# Designing an antibody Fv against a MerR family regulator

The target is a MerR family transcriptional regulator from Gammaproteobacteria, possibly just one domain of it: MYTVSQLAQRFQLSRTTLLYYEREGLLLPALRADNGYRWYGEAEVKRLEKIVSYRAYGMSVANILNLLNDTTPRCKRIY

The starting Fv, numbered sequentially along each chain: VH: QVQLVQSGAEVKKPGASVKVSCKASGYTSTDNFINWVRQAPGQGLEWMGLIIPRNGLTNYAQKLQGRVTMTTDTSTSTAYMELRSLRSDDTAVYYCARVDIDLKRIYWGQGTLVTVSS VL: DIQMTQSPSSLSASVGDRVTITCKASQNVNEWLGWYQQKPGKAPKRLIYSASKLDSGVPSRFSGSGSGTEFTLTISNLQPEDFATYYCQQVQGYSNTFGQGTKLEIK

Predicted starting complex, target first:
């Protein structure tokens, strides 16, 4: 599990960028602790790896959000 | 092993349209998108836009908004770029570049020369 | 759109030299900048992504640095195959603009 600062350091991003991604719904923490800390697990790391790859190739945040949210099976579009 | 083959050179008059194709072979990734980049003779690279085949979403360069349409046909693994209302300054080599997110690779087509002259 | 300005427009160098190419953005692009190499008659090839990360199969004599609005591509121990035109590209914005290019010629 990673804090926001540890995750930012791993991906060479700013903390502000990760909070922006949270605000846009692009990357949510796995949980929020009672002390306000955000915790990120392996699923969030995998998602951020894809986000960073898409961004490195020039895809907008809006397009990435739409693309990643559309990974749900076609027969069940809402979870 | 992934190869992108673009359609052949074209000569067009001002006001016409051109549609360039970009066919992928040896390709199996579902997590990809295609950029289109052009280069006028003796000039630098110009990004035209991109398309995401999975959902059809596009981003177009601001100067080309309204004149360009990018599409894909997933059954043939082919991407298309159509540029309308051609002008002489649209003369360029047009490249497609397919990004494979899973393989972390960019594959380029051979380029298509489009000449616009009266 | 974010404008990208490269300098110099061209330079001459000898095999074994160390050369530096710079790229300046009109707005903050954070780390979202790539470097491309293009040889005459060929499609471009990406060398560097995210300002400083070496793309797969690219020799370690290529390195990138910078963030925000100023970026540098450095080629150490220049080889004959490195004589080409180099472009930066920002991918922060909606449009993914290239710099105008820097032609590296053999002296």
């Amino acid at each position: 599990m990673y804090t926001v600062s540890q995750l930012a350091q791993r991906f060479q991003l700013s903390r502000t960028t990760l909070l922006y991604y949270e605000r846009e719904g692009l990357l949510l923490p796995a949980l929020r602790a009672d002390n306000g800390y955000r915790w990120y697990g392996e699923a969030e790391v995998k998602r951020l790896e894809k986000i960073v790859s898409y961004r490195a190739y020039g895809m907008s945040v809006a397009n990435i959000l739409n693309l990643l949210n559309d990974t749900t099976p076609r027969c069940k579009r809402i979870y | 092993q992934v190869q992108l083959v673009q359609s052949g050179a074209e000569v067009k008059k001002p006001g016409a349209s051109v549609k360039v194709s970009c066919k992928a072979s040896g390709y199996t990734s579902t997590d990809n998108f295609i950029n289109w980049v052009r280069q006028a003779p003796g000039q630098g690279l110009e990004w035209m836009g991109l398309i995401i085949p999975r959902n059809g979403l596009t981003n177009y360069a601001q100067k080309l908004q309204g004149r360009v349409t990018m599409t894909t046909d997933t059954s043939t693994s082919t991407a298309y770029m159509e540029l309308r209302s051609l002008r002489s300054d649209d003369t360029a080599v047009y490249y497609c570049a397919r990004v494979d997110i899973d393989l972390k690779r960019i594959y380029w087509g051979q380029g298509t020369l489009v000449t616009v002259s009266s | 759109d974010i404008q990208m300005t490269q300098s110099p427009s061209s330079l001459s160098a000898s095999v074994g030299d160390r050369v530096t190419i710079t790229c300046k953005a009109s707005q903050n692009v954070n780390e979202w900048l790539g470097w491309y190499q293009q040889k005459p008659g060929k499609a471009p090839k990406r060398l560097i992504y995210s300002a400083s990360k070496l793309d797969s199969g690219v020799p370690s004599r290529f390195s990138g640095s910078g963030s925000g609005t100023e970026f540098t591509l450095t080629i150490s121990n220049l080889q004959p195959e490195d004589f080409a035109t180099y472009y930066c590209q920002q991918v922060q914005g909606y449009s993914n603009t290239f710099g105008q290019g820097t032609k590296l010629e053999i002296k």

Nothing here was measured: all structures and effects on binding are a model's predictions.

## Mutant 1

Q: Heavy-chain Lys104 grazes target Ser53 and Tyr57. What does swapping Lys104 to Tyr do?

A: Predicted affinity falls, so the starting design remains the incumbent. The mutant has no reliable pose, and the lysine's faint contacts do not explain why.

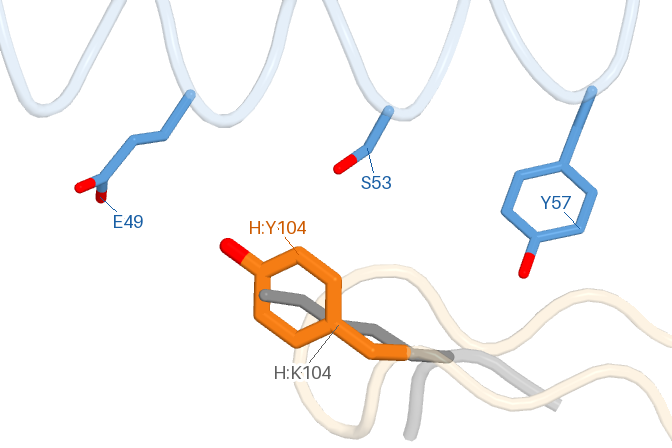
Heavy-chain Lys104 to Tyr near target Ser53 and Tyr57, with the old side chain gray, the new one orange and target residues blue. The close-ups each come from a single predicted structure, whose polar contacts are dashed; the discussion ignores those that don't recur across predictions.

## Mutant 2

Q: Heavy-chain Ile52 rests on target Met59 and Asn63, and heavy-chain Val99 on target Tyr57. What follows from Ile52 to Thr with Val99 to Ala?

A: Predicted affinity hardly moves, and the incumbent stays. Thr52 packs against target Leu67, Ala99 still reaches Tyr57, and heavy-chain Arg54 loses its hydrogen bond to Leu67's backbone. Smaller side chains seem tolerable here, at least together.

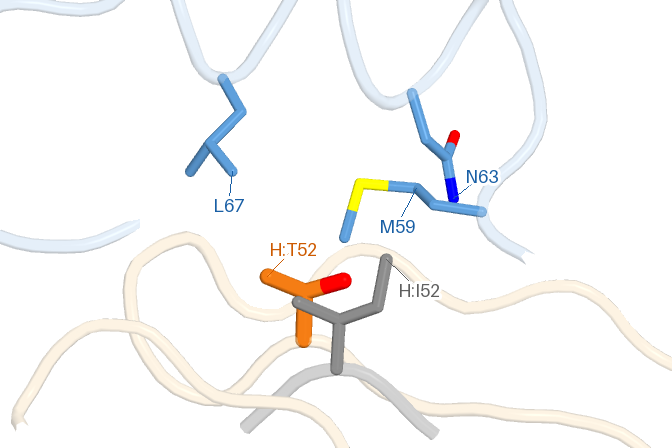
Heavy-chain Ile52 to Thr, with target Met59, Asn63 and Leu67.

## Mutant 3

Q: Heavy-chain Asp102 forms a salt bridge with target Lys50, while light-chain Asn96 touches target Gly58 and hydrogen-bonds to its backbone. How do Asp102 to Asn and Asn96 to Asp fare?

A: The pair is predicted to destabilize the complex and is dropped. No dependable pose emerges. Asn102 cannot form a salt bridge, and Asp96 lacks a side-chain hydrogen-bond donor, so either could be responsible.

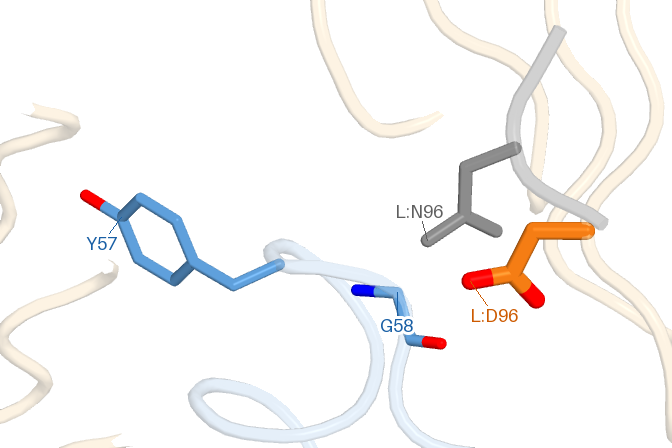
Light-chain Asn96 to Asp, with target Tyr57 and Gly58.

## Mutant 4

Q: Heavy-chain Phe33 lies against target Tyr57 and Met59, and light-chain Lys53 brushes target Phe11 and Gln12. What if both become Asn?

A: Predicted affinity falls, leaving the incumbent in place. The pose is uncertain. Losing the ring from a hydrophobic patch is a plausible cause, though the Lys53 swap may contribute.

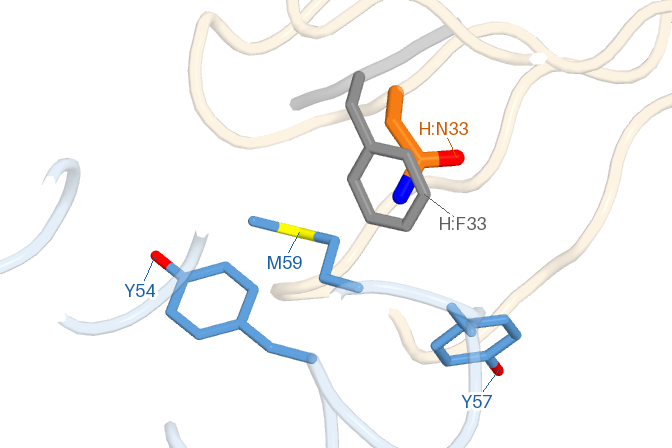
Heavy-chain Phe33 to Asn, with target Tyr54, Tyr57 and Met59.

## Mutant 5

Q: Light-chain Val91 packs against target Gly58. Does Val91 to Thr matter?

A: Predicted affinity is essentially unchanged, and the swap is not kept. Thr91 retains that packing and adds hydrogen bonding with target Arg55. The new bonds may only repay the cost of taking polar groups out of water.

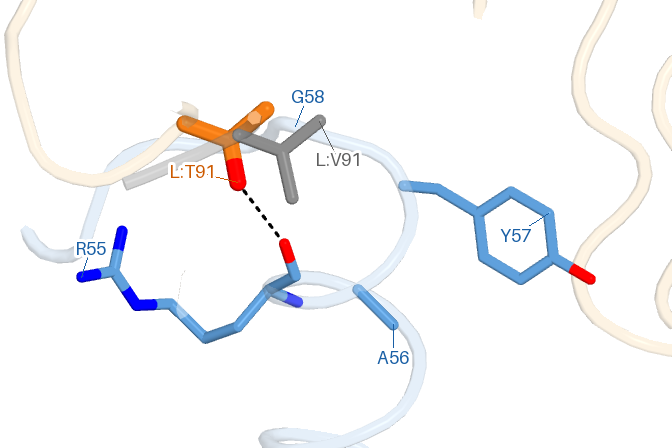
Light-chain Val91 to Thr, with target Arg55 and Gly58.

## Mutant 6

Q: Heavy-chain Ile52 contacts target Met59 and Asn63. What happens with Ile52 to Arg?

A: Predicted affinity falls sharply, and the incumbent holds. No trustworthy pose is found. Since threonine was tolerated in mutant 2, arginine's length and charge probably suit this partly hydrophobic spot poorly.

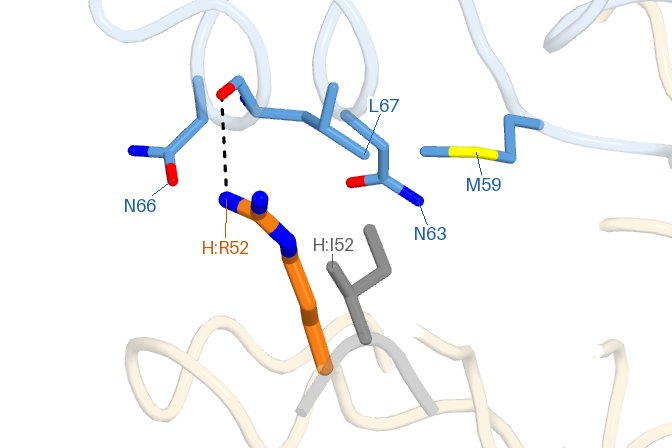
Heavy-chain Ile52 to Arg, with target Met59, Asn63, Asn66 and Leu67.

## Mutant 7

Q: Light-chain Asn30 has no steady partner, while light-chain Trp32 covers target Leu13, Val52, Arg55 and Ala56. What comes of Asn30 to Tyr with Trp32 to Glu?

A: Predicted affinity rises, making this the incumbent. Tyr30 packs against target Thr16 and Tyr20. Glu32 forms a salt bridge with Arg55 and a hydrogen bond with target Tyr21. Light-chain Glu31 now bonds to target Ser14, although heavy-chain Arg54 loses its bond to target Leu67. Added surface and charge pairing may both help, but their shares are unknown.

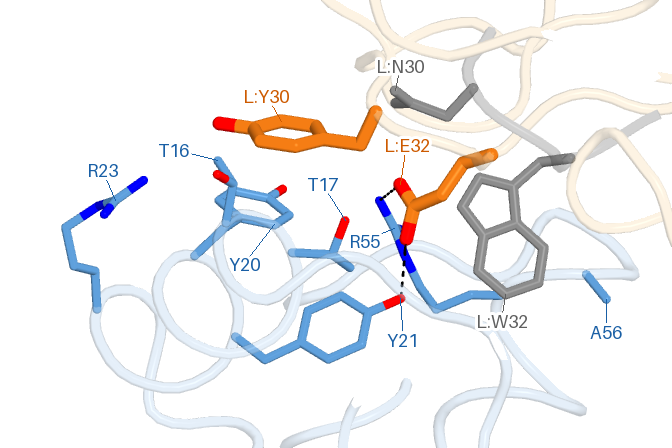
Light-chain Asn30 to Tyr and Trp32 to Glu, with target Thr16, Tyr20, Tyr21 and Arg55.

## Mutant 8

Q: Heavy-chain Leu50 skims target Gly58, Met59 and Asn63, and heavy-chain Ile106 leans on target Tyr57. What do Leu50 to Val and Ile106 to Ser bring?

A: They are predicted to destabilize the complex, so neither is retained. Val50 has no steady target contact, while Ser106 still meets Tyr57. Both remove hydrophobic bulk, and either could loosen the fit.

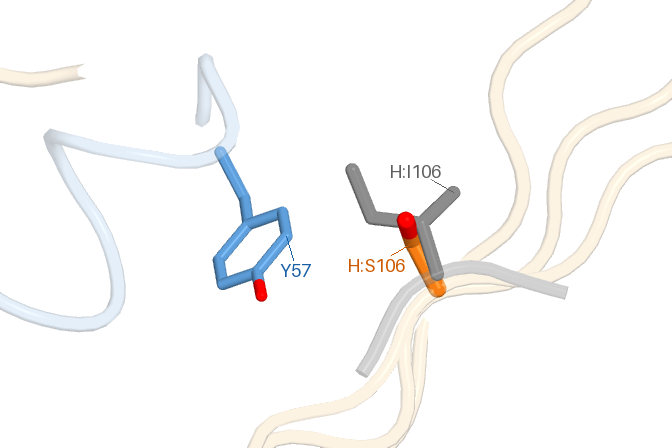
Heavy-chain Ile106 to Ser, with target Tyr57.

## Mutant 9

Q: Light-chain Ser50 only just reaches target Ala56. What is the effect of Ser50 to Tyr?

A: This swap is predicted to stabilize the complex and joins the incumbent. The ring packs against target Leu13, Val52, Arg55 and Ala56, with a hydrogen bond to target Tyr21. It likely helps by covering the patch that light-chain Trp32 once occupied.

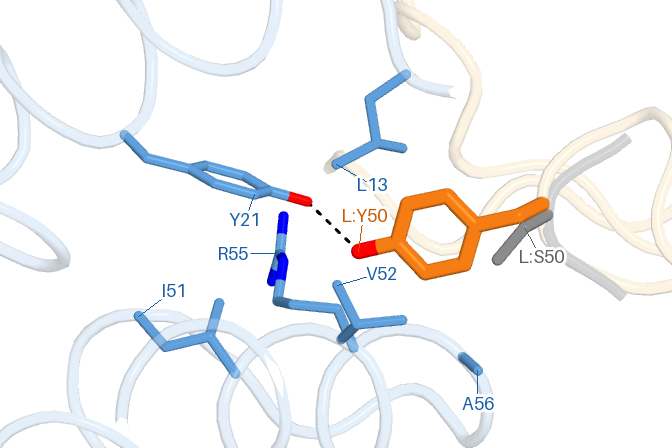
Light-chain Ser50 to Tyr, with target Leu13, Tyr21, Val52, Arg55 and Ala56.

## Mutant 10

Q: Heavy-chain Leu57 sits against target Asn63 and Asn66. How does Leu57 to Tyr compare?

A: Predicted affinity falls, and leucine stays. The tyrosine touches only Asn63, although heavy-chain Asn59 gains a hydrogen bond to target Ser60. A flat ring may fit this helix surface less well than a branched side chain.

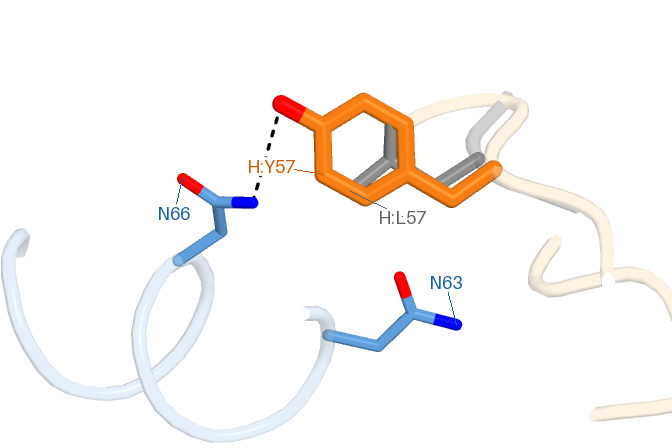
Heavy-chain Leu57 to Tyr, with target Asn63 and Asn66.

## Mutant 11

Q: Light-chain Tyr50 covers target Leu13, Val52, Arg55 and Ala56 and bonds to target Tyr21. What does Tyr50 to Arg do?

A: It is predicted to destabilize the complex greatly and is discarded. Arg50 keeps Leu13 and Val52 and bonds to target Phe11's backbone, displacing light-chain Lys53's bond there, but loses Tyr21, Arg55 and Ala56. A positive charge on a hydrophobic patch beside Arg55 is probably costly.

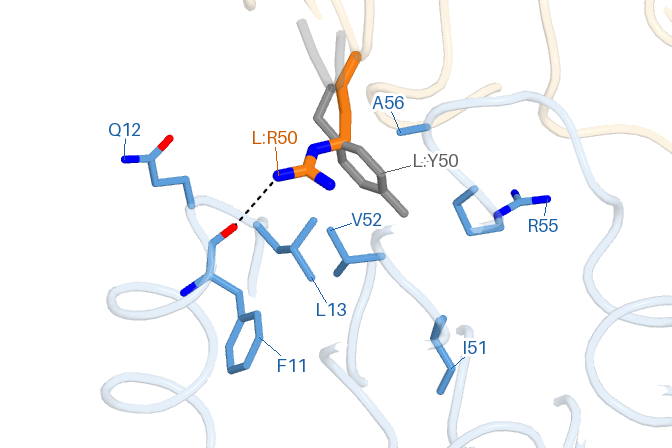
Light-chain Tyr50 to Arg, with target Phe11, Leu13, Val52 and Arg55.

## Mutant 12

Q: Light-chain Tyr30 packs against target Thr16 and Tyr20 and now bonds to target Arg23, while light-chain Glu32 engages target Tyr21 and Arg55. What about Tyr30 to Asn with Glu32 to Gln?

A: Predicted affinity falls, and the incumbent is unchanged. Both new residues make only glancing contact. The salt bridge disappears, as does light-chain Tyr50's bond to Tyr21. The ring, the charge or both appear to matter.

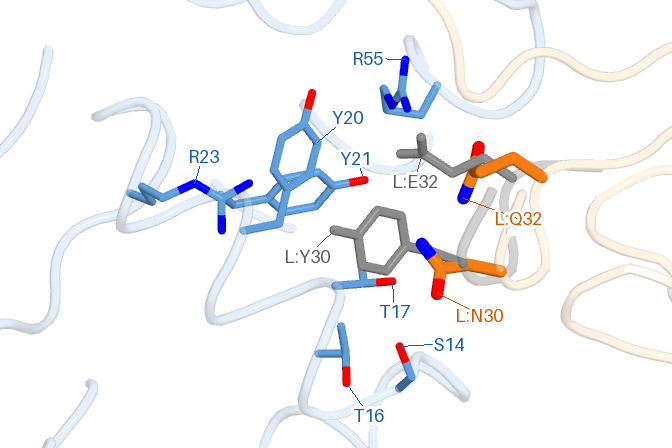
Light-chain Tyr30 to Asn and Glu32 to Gln, with target Thr16, Tyr20, Tyr21, Arg23 and Arg55.

## Mutant 13

Q: Heavy-chain Leu50 makes faint contact with target Gly58, Met59 and Asn63. Where does Leu50 to Tyr lead?

A: Predicted affinity rises, and the mutant becomes the incumbent. The tyrosine packs against Met59 and Asn63 and hydrogen-bonds to target Ser60 and Asn63. It apparently spans a gap that leucine and valine leave open, bringing a hydroxyl to polar partners.

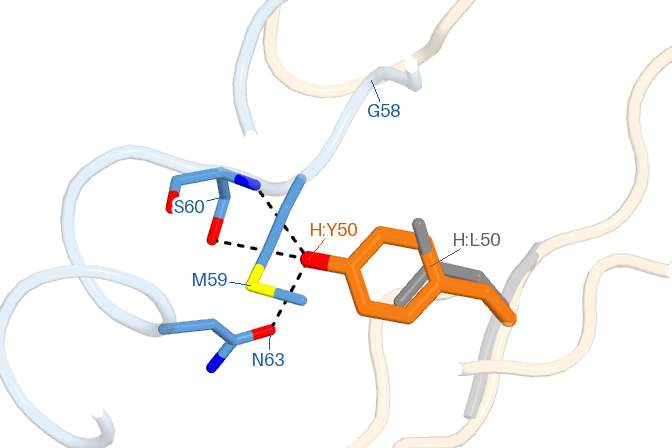
Heavy-chain Leu50 to Tyr, with target Met59, Ser60 and Asn63.

## Mutant 14

Q: Heavy-chain Val99 touches target Tyr57, and light-chain Tyr50 spans the target's patch around Val52 and bonds to target Tyr21. What results from Val99 to His with Tyr50 to Ser?

A: The combination is predicted to destabilize the complex and is set aside. His99 adds a bond to Tyr57's backbone, but light-chain Arg46 loses its bond to that residue's side chain, and Ser50 merely grazes target Ala56. Mutant 9 suggests the missing ring contributes; histidine's own effect is unresolved.

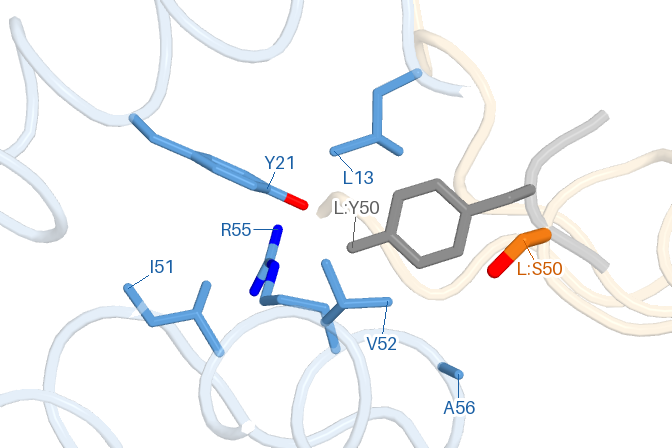
Light-chain Tyr50 to Ser, with target Leu13, Tyr21, Val52, Arg55 and Ala56.

## Mutant 15

Q: Heavy-chain Phe33 packs against target Tyr57 and Met59. What changes with Phe33 to Leu?

A: Predicted affinity stays about level, so the incumbent stands. Leu33 keeps Tyr57 but not Met59, and heavy-chain Asn55 loses its bond to target Asn66. Hydrophobic contact with Tyr57 may matter more than the ring itself.

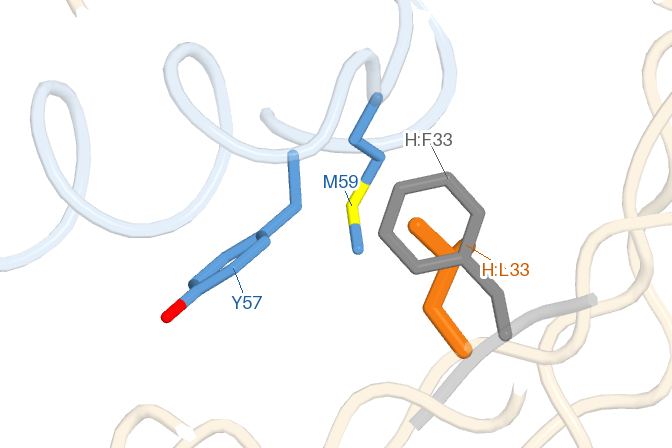
Heavy-chain Phe33 to Leu, with target Tyr57 and Met59.

## What this target wants

The best design is mutant 13: VH: QVQLVQSGAEVKKPGASVKVSCKASGYTSTDNFINWVRQAPGQGLEWMGYIIPRNGLTNYAQKLQGRVTMTTDTSTSTAYMELRSLRSDDTAVYYCARVDIDLKRIYWGQGTLVTVSS VL: DIQMTQSPSSLSASVGDRVTITCKASQNVYEELGWYQQKPGKAPKRLIYYASKLDSGVPSRFSGSGSGTEFTLTISNLQPEDFATYYCQQVQGYSNTFGQGTKLEIK

It carries light-chain Tyr30, Glu32 and Tyr50 plus heavy-chain Tyr50. Its predicted affinity is far above the starting design's, and its interface is modelled confidently.

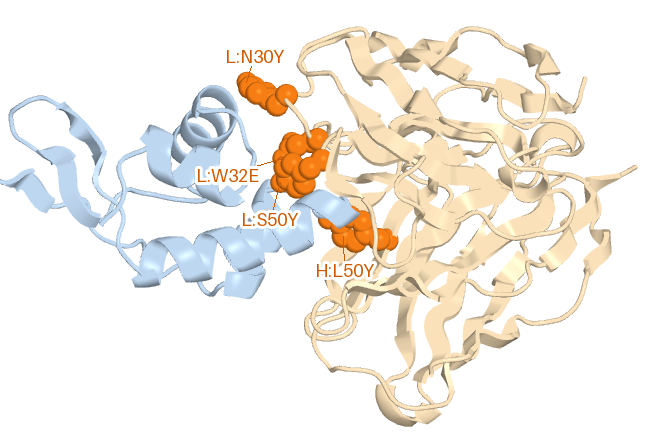
The final complex, with the target pale blue, the binder pale orange and side chains that differ from the start as orange spheres.

The predictions favor tyrosine at position 50 of both chains, where it combines packing with hydrogen bonding. The light-chain ring covers target Leu13, Val52, Arg55 and Ala56, and the heavy-chain ring reaches target Met59, Ser60 and Asn63. They also favor, as a pair, light-chain Tyr30 against target Tyr20 and an acidic light-chain Glu32 facing target Arg55.

Target Tyr57 remains surrounded by hydrophobic heavy-chain Phe33, Val99, Ile101 and Ile106, with light-chain Arg46 bonding to it. Heavy-chain Asp31 and Asp102 pair with target Lys50, and light-chain Asn96 bonds to target Gly58's backbone. These contacts look worth preserving, though most were not tested individually.

The predictions argue most strongly against arginine at heavy-chain 52 or light-chain 50, and also against tyrosine at heavy-chain 57 or 104. Added bulk seems to pay only where it fills open space and meets suitable partners.